The target is a bacteriohemerythrin from Anaeromyxobacter, a member of the family of helical proteins that bind oxygen through a pair of iron atoms.

Target sequence: MWIQWHSGHAVGIDSIDAKQRDLLHRTNRLVETVRAGRVDEAVTRLELLRVAAEAQFIEEEAKLRQAGARSLARHAHEHERFLSDLDELVDSVTRRGLVALQEVRFTSWLPRWIDIHVARTHGDLASLAPSRAAPALTARVAADRVA

The binder is a minibinder of 85 residues.

Starting binder sequence: NPPGMYPWSADHIARAKNAIVEFRDHDRLLADKSPEVRAAALPRIEEAIAILERAVAVPADGYVPDDDLDRLFDLLFEIDRLLDR

This is the structural model for those sequences.
């Protein structure tokens, strides 16, 4: 288990919370697949993860736009960069197979990006929903914003 | 930078370091590149290894700096692009 879903991740918007939980599970499955050396399955899982991530990003951006949130531009930029990096990684694995440069990105870069993104999404969107019991995660994301 | 929701285990970091060292020392794809490509890639590979060596040395209750991890991953993407030349 590389990333665990906790109730503290929840932003209080059911469709976003469901998509975020799904994205964490997809990431964990992908890391397991890469660790097992199942290259063709890993590419398929990554492509499906990319589709799921894009759908989540569209909804996040829609919610931020509806709220007039100042963080919309940063989120959109980070989403675009992540999807571009993901496409680059897929292309690299397709051309060269699953070698060290790809494996480290699958098992380290991707889970970390997702973990950070979930925390930032909570900080940016939790104020748009009814209050939930997630004060520790909110404090962490707020510290990231100040920096 | 607390390890938050995604813990970097010592085993995970060590595996990543060993993989990049093996890539530097034994990978046919790197060895088959022109001297120009290898000369561009090797300093970046060495910097990635140095970051991973520092990360391995972090105590179990310590943190790998976020800037080091960001730099590491940027390096891996740059190396990969250099290998396409």

In the starting model, two binder helices do most of the work, helped by a short N-terminal strand. Helix 1 lays I20 on the target's A100 and V104 and F23 on L101, while H12 sits among W2, R35, T107 and S108. Helix 4 brings F73 and F77 to the target's W109, and a run of acids, D66, D70, D74, D80 and D84, faces target arginines. The strand adds Y6 near R112 and D115. Structures and binding changes here are all computed; nothing has been measured. Each variant is compared with the reference, meaning the best design so far by prediction.

## R15K+D70P

Probably, R15K+D70P leaves the binder binding the target much less tightly, so the reference stays as it is. R15 lies on helix 1 against the target's R35, a like-charged neighbor; D70, on helix 4, forms a salt bridge with R112. In the new model the binder sits differently: K15 pairs with the target's D87 near R50, and P70 has no lasting contact. Proline carries no charge to offer R112, which may contribute, but the two changes arrive together and the pose moves, so neither can be blamed alone.

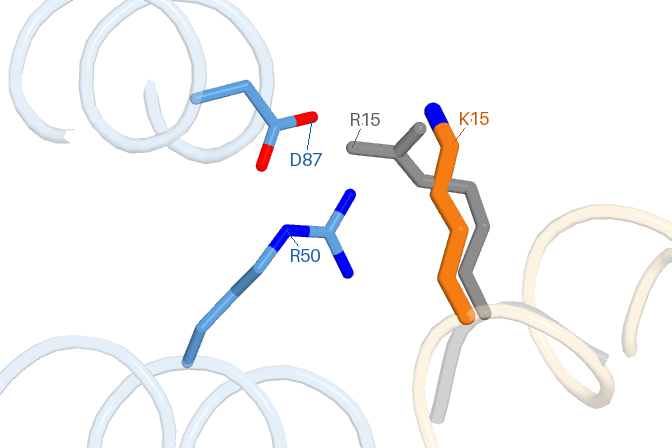
R15K, with the old binder laid onto the new pose, near target residues R50 and D87; the old side chain is gray, the new one orange and the target's residues blue. Dashes in these pictures mark polar contacts in a single prediction; a bond that most other predictions lack is treated as absent in the text.

## F73Q

The F73Q variant will presumably show far weaker predicted binding than the reference, which is kept. F73 sits on helix 4 with its ring against the target's S108 and W109. Q73 still touches W109 and gains hydrogen bonds to S108 and to the backbone of W109. The likely reason for the loss is that a polar amide replaces an aromatic ring beside a tryptophan, and the added hydrogen bonds don't make up for it.

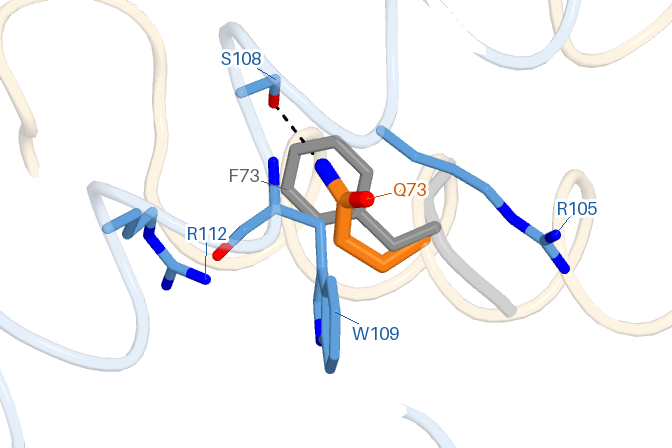
F73Q on binder helix 4, with target residues R105, S108, W109 and R112.

## I20V

In the presence of I20V, predicted binding to the target appears diminished, and the reference is unchanged. I20 is a helix 1 residue resting on the target's A100 and V104. V20 loses both contacts and only grazes L101. The change removes a single methylene group, so the simplest inference is that valine is too short to fill this greasy spot.

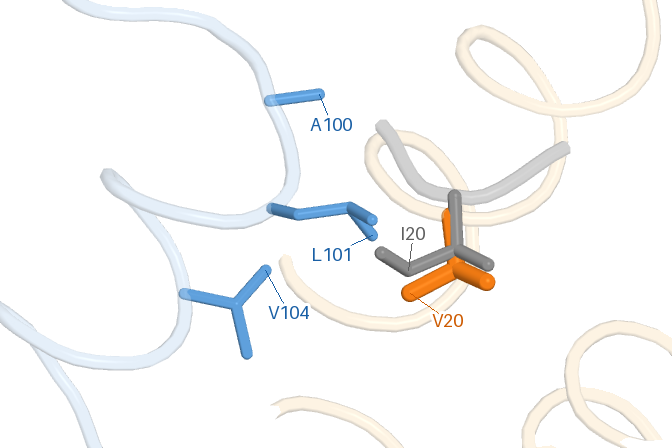
I20V on binder helix 1, with target residues A100, L101 and V104.

## D80K

Swap in D80K and the binder ends up, by prediction, a much weaker binder; the reference stands. On helix 4, D80 forms salt bridges with the target's R96 and R105 and a hydrogen bond to S92. K80 gives these up for one salt bridge with the target's E88, and the binder's own R81 loses its pairing with that same glutamate. Putting a positive charge where two arginines had an acid for a partner probably accounts for much of the drop.

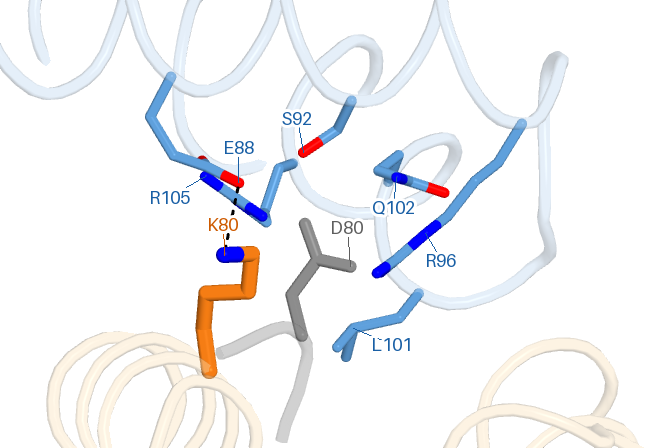
D80K on binder helix 4, with target residues E88, S92, R96, L101, Q102 and R105.

## M5F+F23Y

Benchmarked against the reference, the M5F+F23Y variant ranks lower for predicted binding and is not carried forward. M5, on the N-terminal strand, makes only glancing contact with the target; F23, on helix 1, rests on L101. F5 now packs against the target's H9, and its backbone hydrogen-bonds to D115, while Y23 stays on L101. The contacts look no poorer than before, so they don't explain the result, and nothing here separates the two changes.

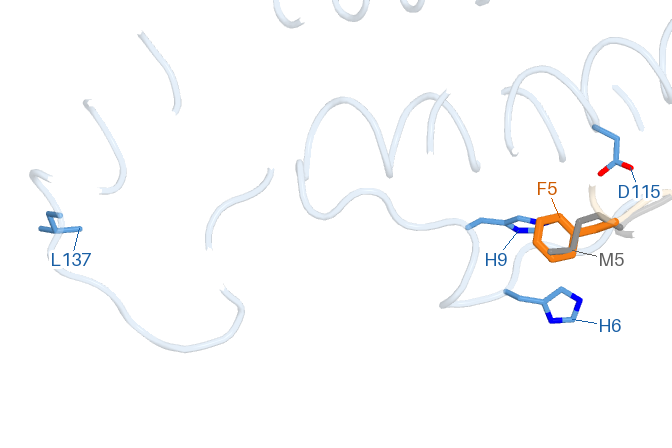
M5F on the binder's N-terminal strand, with target residues H6, H9, D115 and L137.

## H12Q

Probably, H12Q leaves the binder binding the target more tightly, and Q12 becomes part of the reference. H12, near the start of helix 1, touches the target's W2, T107 and S108 and hydrogen-bonds to R35, S108 and the backbone of T107. Q12 keeps none of this in the model. Elsewhere, Y6 gains a hydrogen bond to D115 and I20 loses its contact with A100. On contacts alone one would expect the opposite, so the reason for the gain stays open.

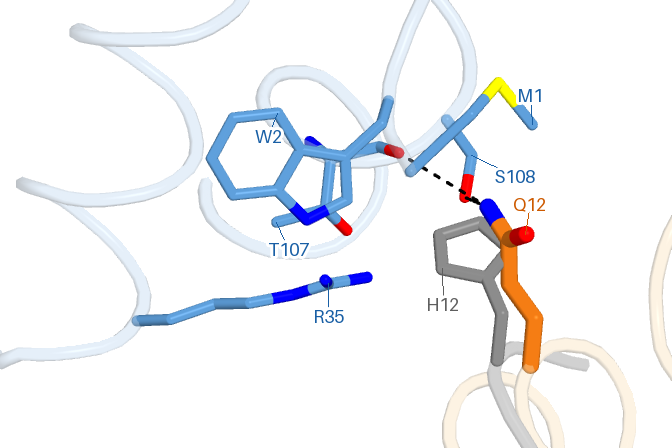
H12Q on binder helix 1, with target residues M1, W2, R35, T107 and S108.

## D80P

The D80P variant will presumably show weaker predicted binding than the reference, which keeps its aspartate. D80 is still the helix 4 acid that pairs with the target's R96 and R105 and hydrogen-bonds to S92. P80 packs on L101 instead, and small contacts appear around Y6, F73 and L76. As with D80K, the arginines lose their acidic partner, which is a plausible cause of the loss.

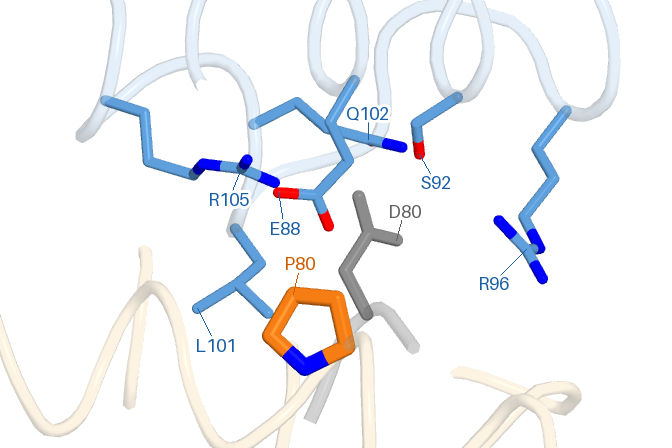
D80P on binder helix 4, with target residues E88, S92, R96, L101, Q102 and R105.

## F77K

In the presence of F77K, predicted binding to the target appears unaffected, and F77 stays in the reference. On helix 4, F77 covers the target's D85, R105 and W109. K77 drops R105 and W109 but forms a salt bridge with D85, despite the target's like-charged R81 nearby. The new charge pair probably offsets the lost aromatic packing.

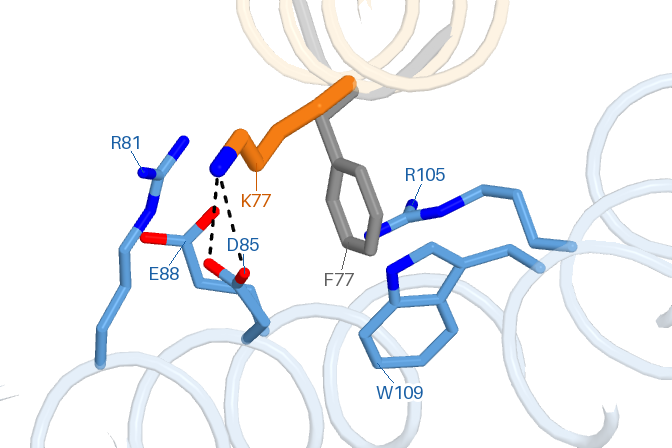
F77K on binder helix 4, with target residues R81, D85, E88, R105 and W109.

## P7Y

Swap in P7Y and the binder ends up binding just like the reference, as far as the prediction can tell; P7 is retained. This strand residue has no steady contact with the target, and Y7 does little more than brush M1. With so little interface at this position, a larger side chain has little to act on.

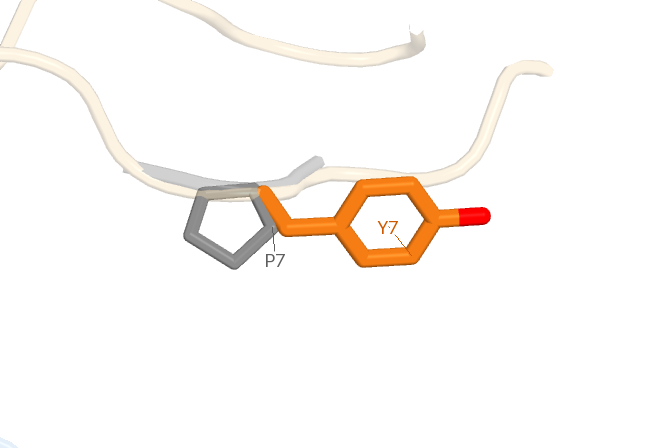
P7Y on the binder's N-terminal strand, with no target residue close enough to be drawn.

## D70E+F73Y

Benchmarked against the reference, the D70E+F73Y variant ranks higher for predicted binding, and both changes are carried forward. Both sit on helix 4. E70 keeps the salt bridge with the target's R112. Y73 keeps the ring on S108 and W109, reaches R112 as well, and hydrogen-bonds to S108. Tyrosine plausibly suits this spot by adding a polar group without giving up the aromatic surface, but this variant alone can't say which change matters.

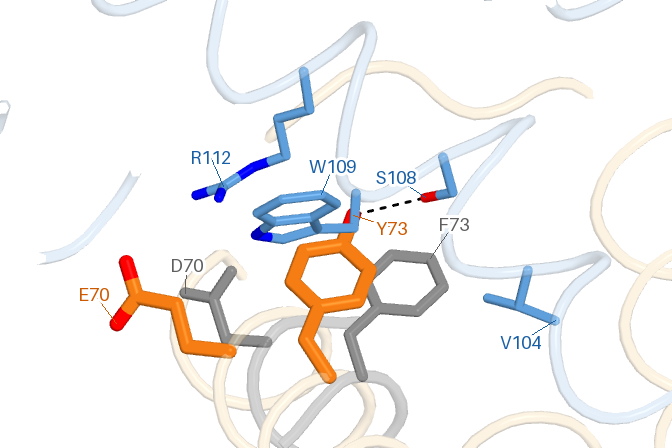
F73Y and D70E on binder helix 4, with target residues V104, S108, W109 and R112.

## R15Y

Probably, R15Y leaves the binder binding the target less tightly, so R15 remains in the reference. This helix 1 arginine lies against the target's R35, where the like charges should be unwelcome. Y15 removes that clash, packs on R35 and E103, and hydrogen-bonds to E103. These local contacts look better, yet the prediction goes the other way, and they don't explain why.

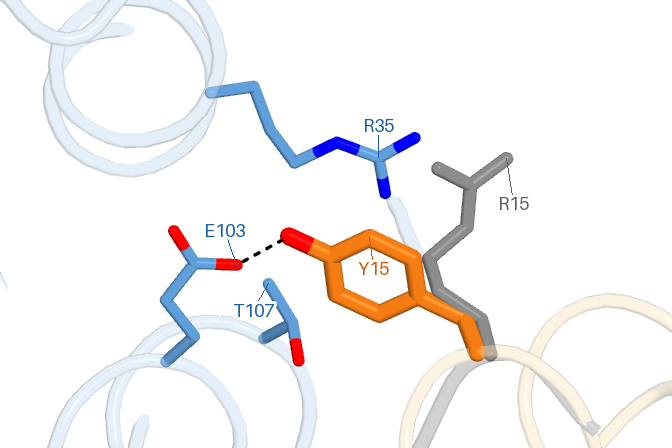
R15Y on binder helix 1, with target residues R35, E103 and T107.

## Y73F

The Y73F variant will presumably show weaker predicted binding than the reference, and Y73 stays. This change restores the original phenylalanine while leaving E70 in place, so it tests the tyrosine by itself. F73 still packs on the target's S108 and W109 but loses the hydrogen bond to S108 and the contact with R112. The lost hydroxyl is the likely cause, which suggests that tyrosine contributed to the earlier gain.

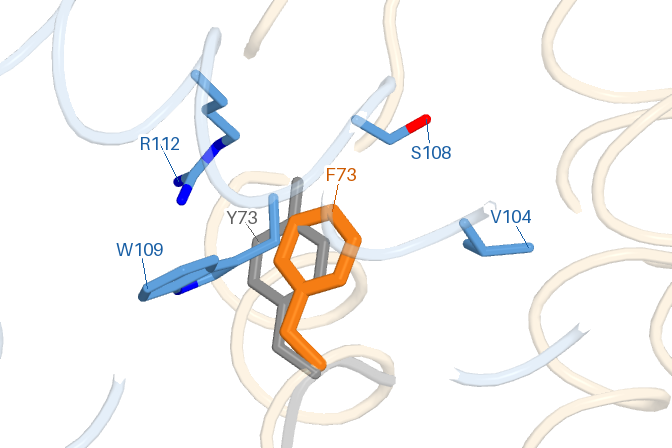
Y73F on binder helix 4, with target residues V104, S108, W109 and R112.

## A19L

In the presence of A19L, predicted binding to the target appears enhanced, and L19 joins the reference. A19, on helix 1, touches only E103. L19 packs on A100, L101 and V104. The binder also shifts: D11 forms a salt bridge with the target's R35 and Q12 hydrogen-bonds to the backbone of T107, while I20, F23 and L29 each lose a contact. The larger greasy side chain probably helps by covering a greasy patch, though the shift may share the credit.

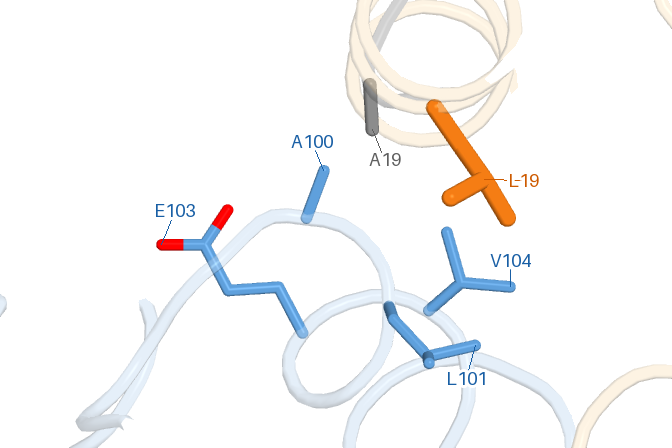
A19L on binder helix 1, with target residues A100, L101, E103 and V104.

## S9T

Swap in S9T and the binder ends up with predicted binding just like the reference's, so S9 is kept. S9 lies in the loop before helix 1 and barely reaches the target's W2; T9 makes no steady contact. The two side chains are chemically similar and neither does much here, which fits the flat result.

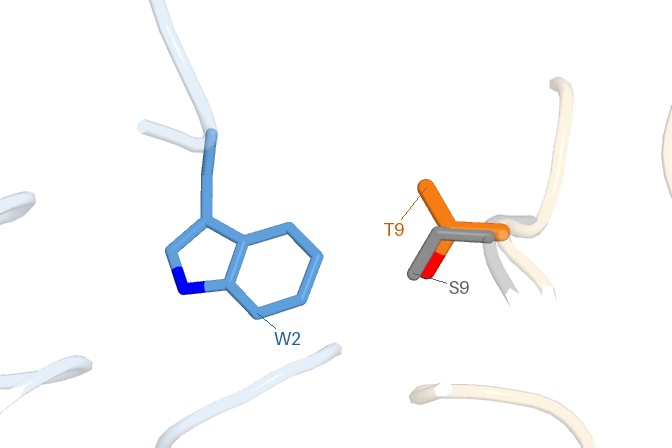
S9T in the loop before binder helix 1, with target residue W2.

## E70A

Benchmarked against the reference, the E70A variant ranks equally for predicted binding, and E70 is retained. The helix 4 glutamate forms a salt bridge with the target's R112, whereas A70 only skims it. The binder's D66 still pairs with the same arginine, which may be why this charge can be spared.

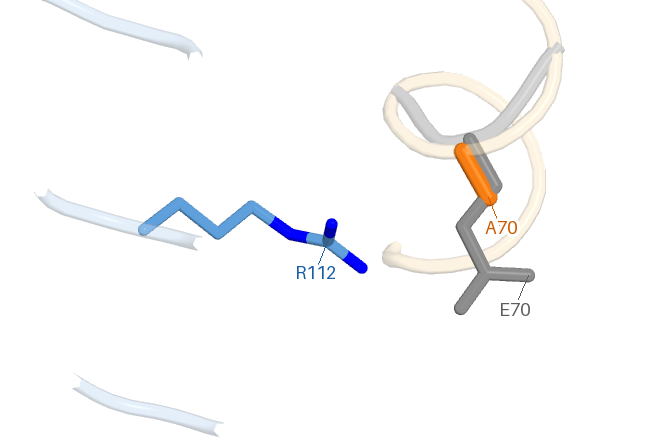
E70A on binder helix 4, with target residue R112.

## E70R

Probably, E70R leaves the binder binding the target just as tightly, and the reference doesn't change. R70 places a positive charge near the target's R112, where the glutamate had made a salt bridge. That ought to be unfavorable, but D66 remains as an acidic partner and may soften the effect.

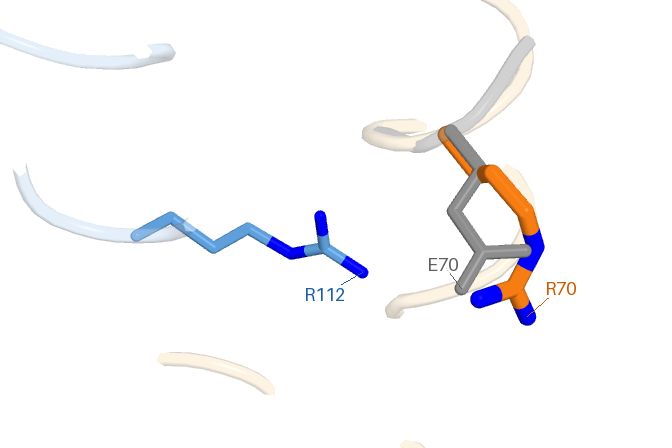
E70R on binder helix 4, with target residue R112.

## E70D

The E70D variant will presumably show predicted binding on par with the reference, which keeps its glutamate. D70 is the original residue, and it makes the same salt bridge with the target's R112. The shorter acid does the same job, so the length of this side chain seems to matter little.

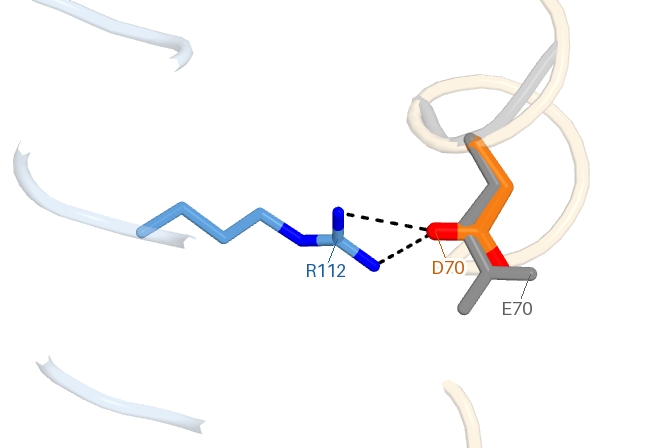
E70D on binder helix 4, with target residue R112.

## D66E

In the presence of D66E, predicted binding to the target appears unaffected, and D66 stays. D66 sits one helical turn before E70 and also pairs with the target's R112. E66 barely meets that arginine, but E70 still holds it, which probably cushions the loss. Nearby, Q12 trades its hydrogen bond to the backbone of T107 for one to S108.

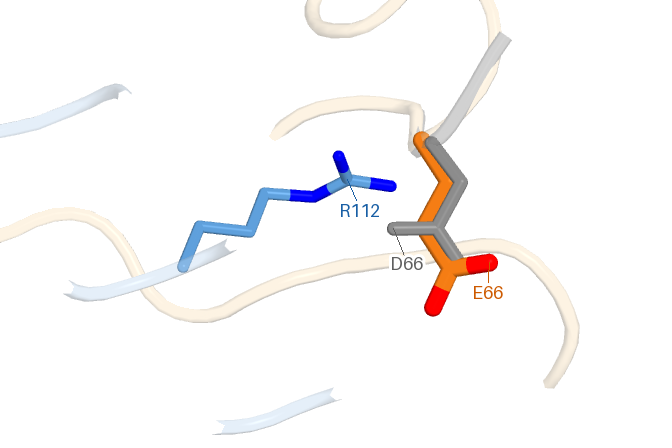
D66E on binder helix 4, with target residue R112.

## The final design and what this target wants

The best design overall carries H12Q, A19L, D70E and F73Y, and is predicted to bind far more strongly than the start.

Final binder sequence: NPPGMYPWSADQIARAKNLIVEFRDHDRLLADKSPEVRAAALPRIEEAIAILERAVAVPADGYVPDDDLERLYDLLFEIDRLLDR

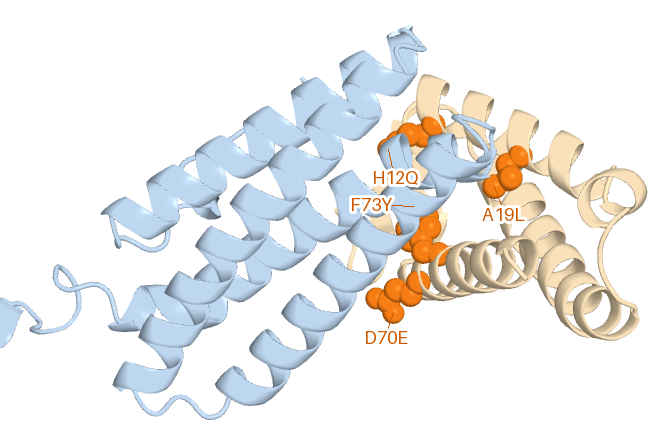
The whole final complex, with the target in pale blue, the binder in pale orange and the side chains that differ from the start as orange spheres.

The predictions favor a binder that sets a greasy helix 1 face against the target's A100, L101 and V104. Leucine at 19 is preferred to alanine, and isoleucine at 20 to valine. On helix 4, position 73 needs an aromatic ring beside W109, best with a hydroxyl: tyrosine outranks phenylalanine, and glutamine does badly.

Position 80 should stay an aspartate facing R96 and R105, since both lysine and proline lower the predicted affinity. Around R112 there is more freedom. Position 70 accepts glutamate, aspartate, alanine or arginine while D66 is present, and position 66 accepts either acid while E70 is present. Position 77 takes phenylalanine or lysine equally well.

Some preferences lack a clear reason. Glutamine is favored over histidine at 12, and arginine over tyrosine at 15. The losses with R15K+D70P and with M5F+F23Y can't be assigned to single changes. Positions 7 and 9 hardly touch the target, and the one change tried at each makes no difference.

The things to avoid are trimming the greasy contacts on helix 1, replacing the ring at 73 with a polar chain, and removing the acid at 80. A longer list of contacts is also a poor guide by itself: H12Q loses contacts and is predicted to improve, while R15Y gains them and is predicted to weaken.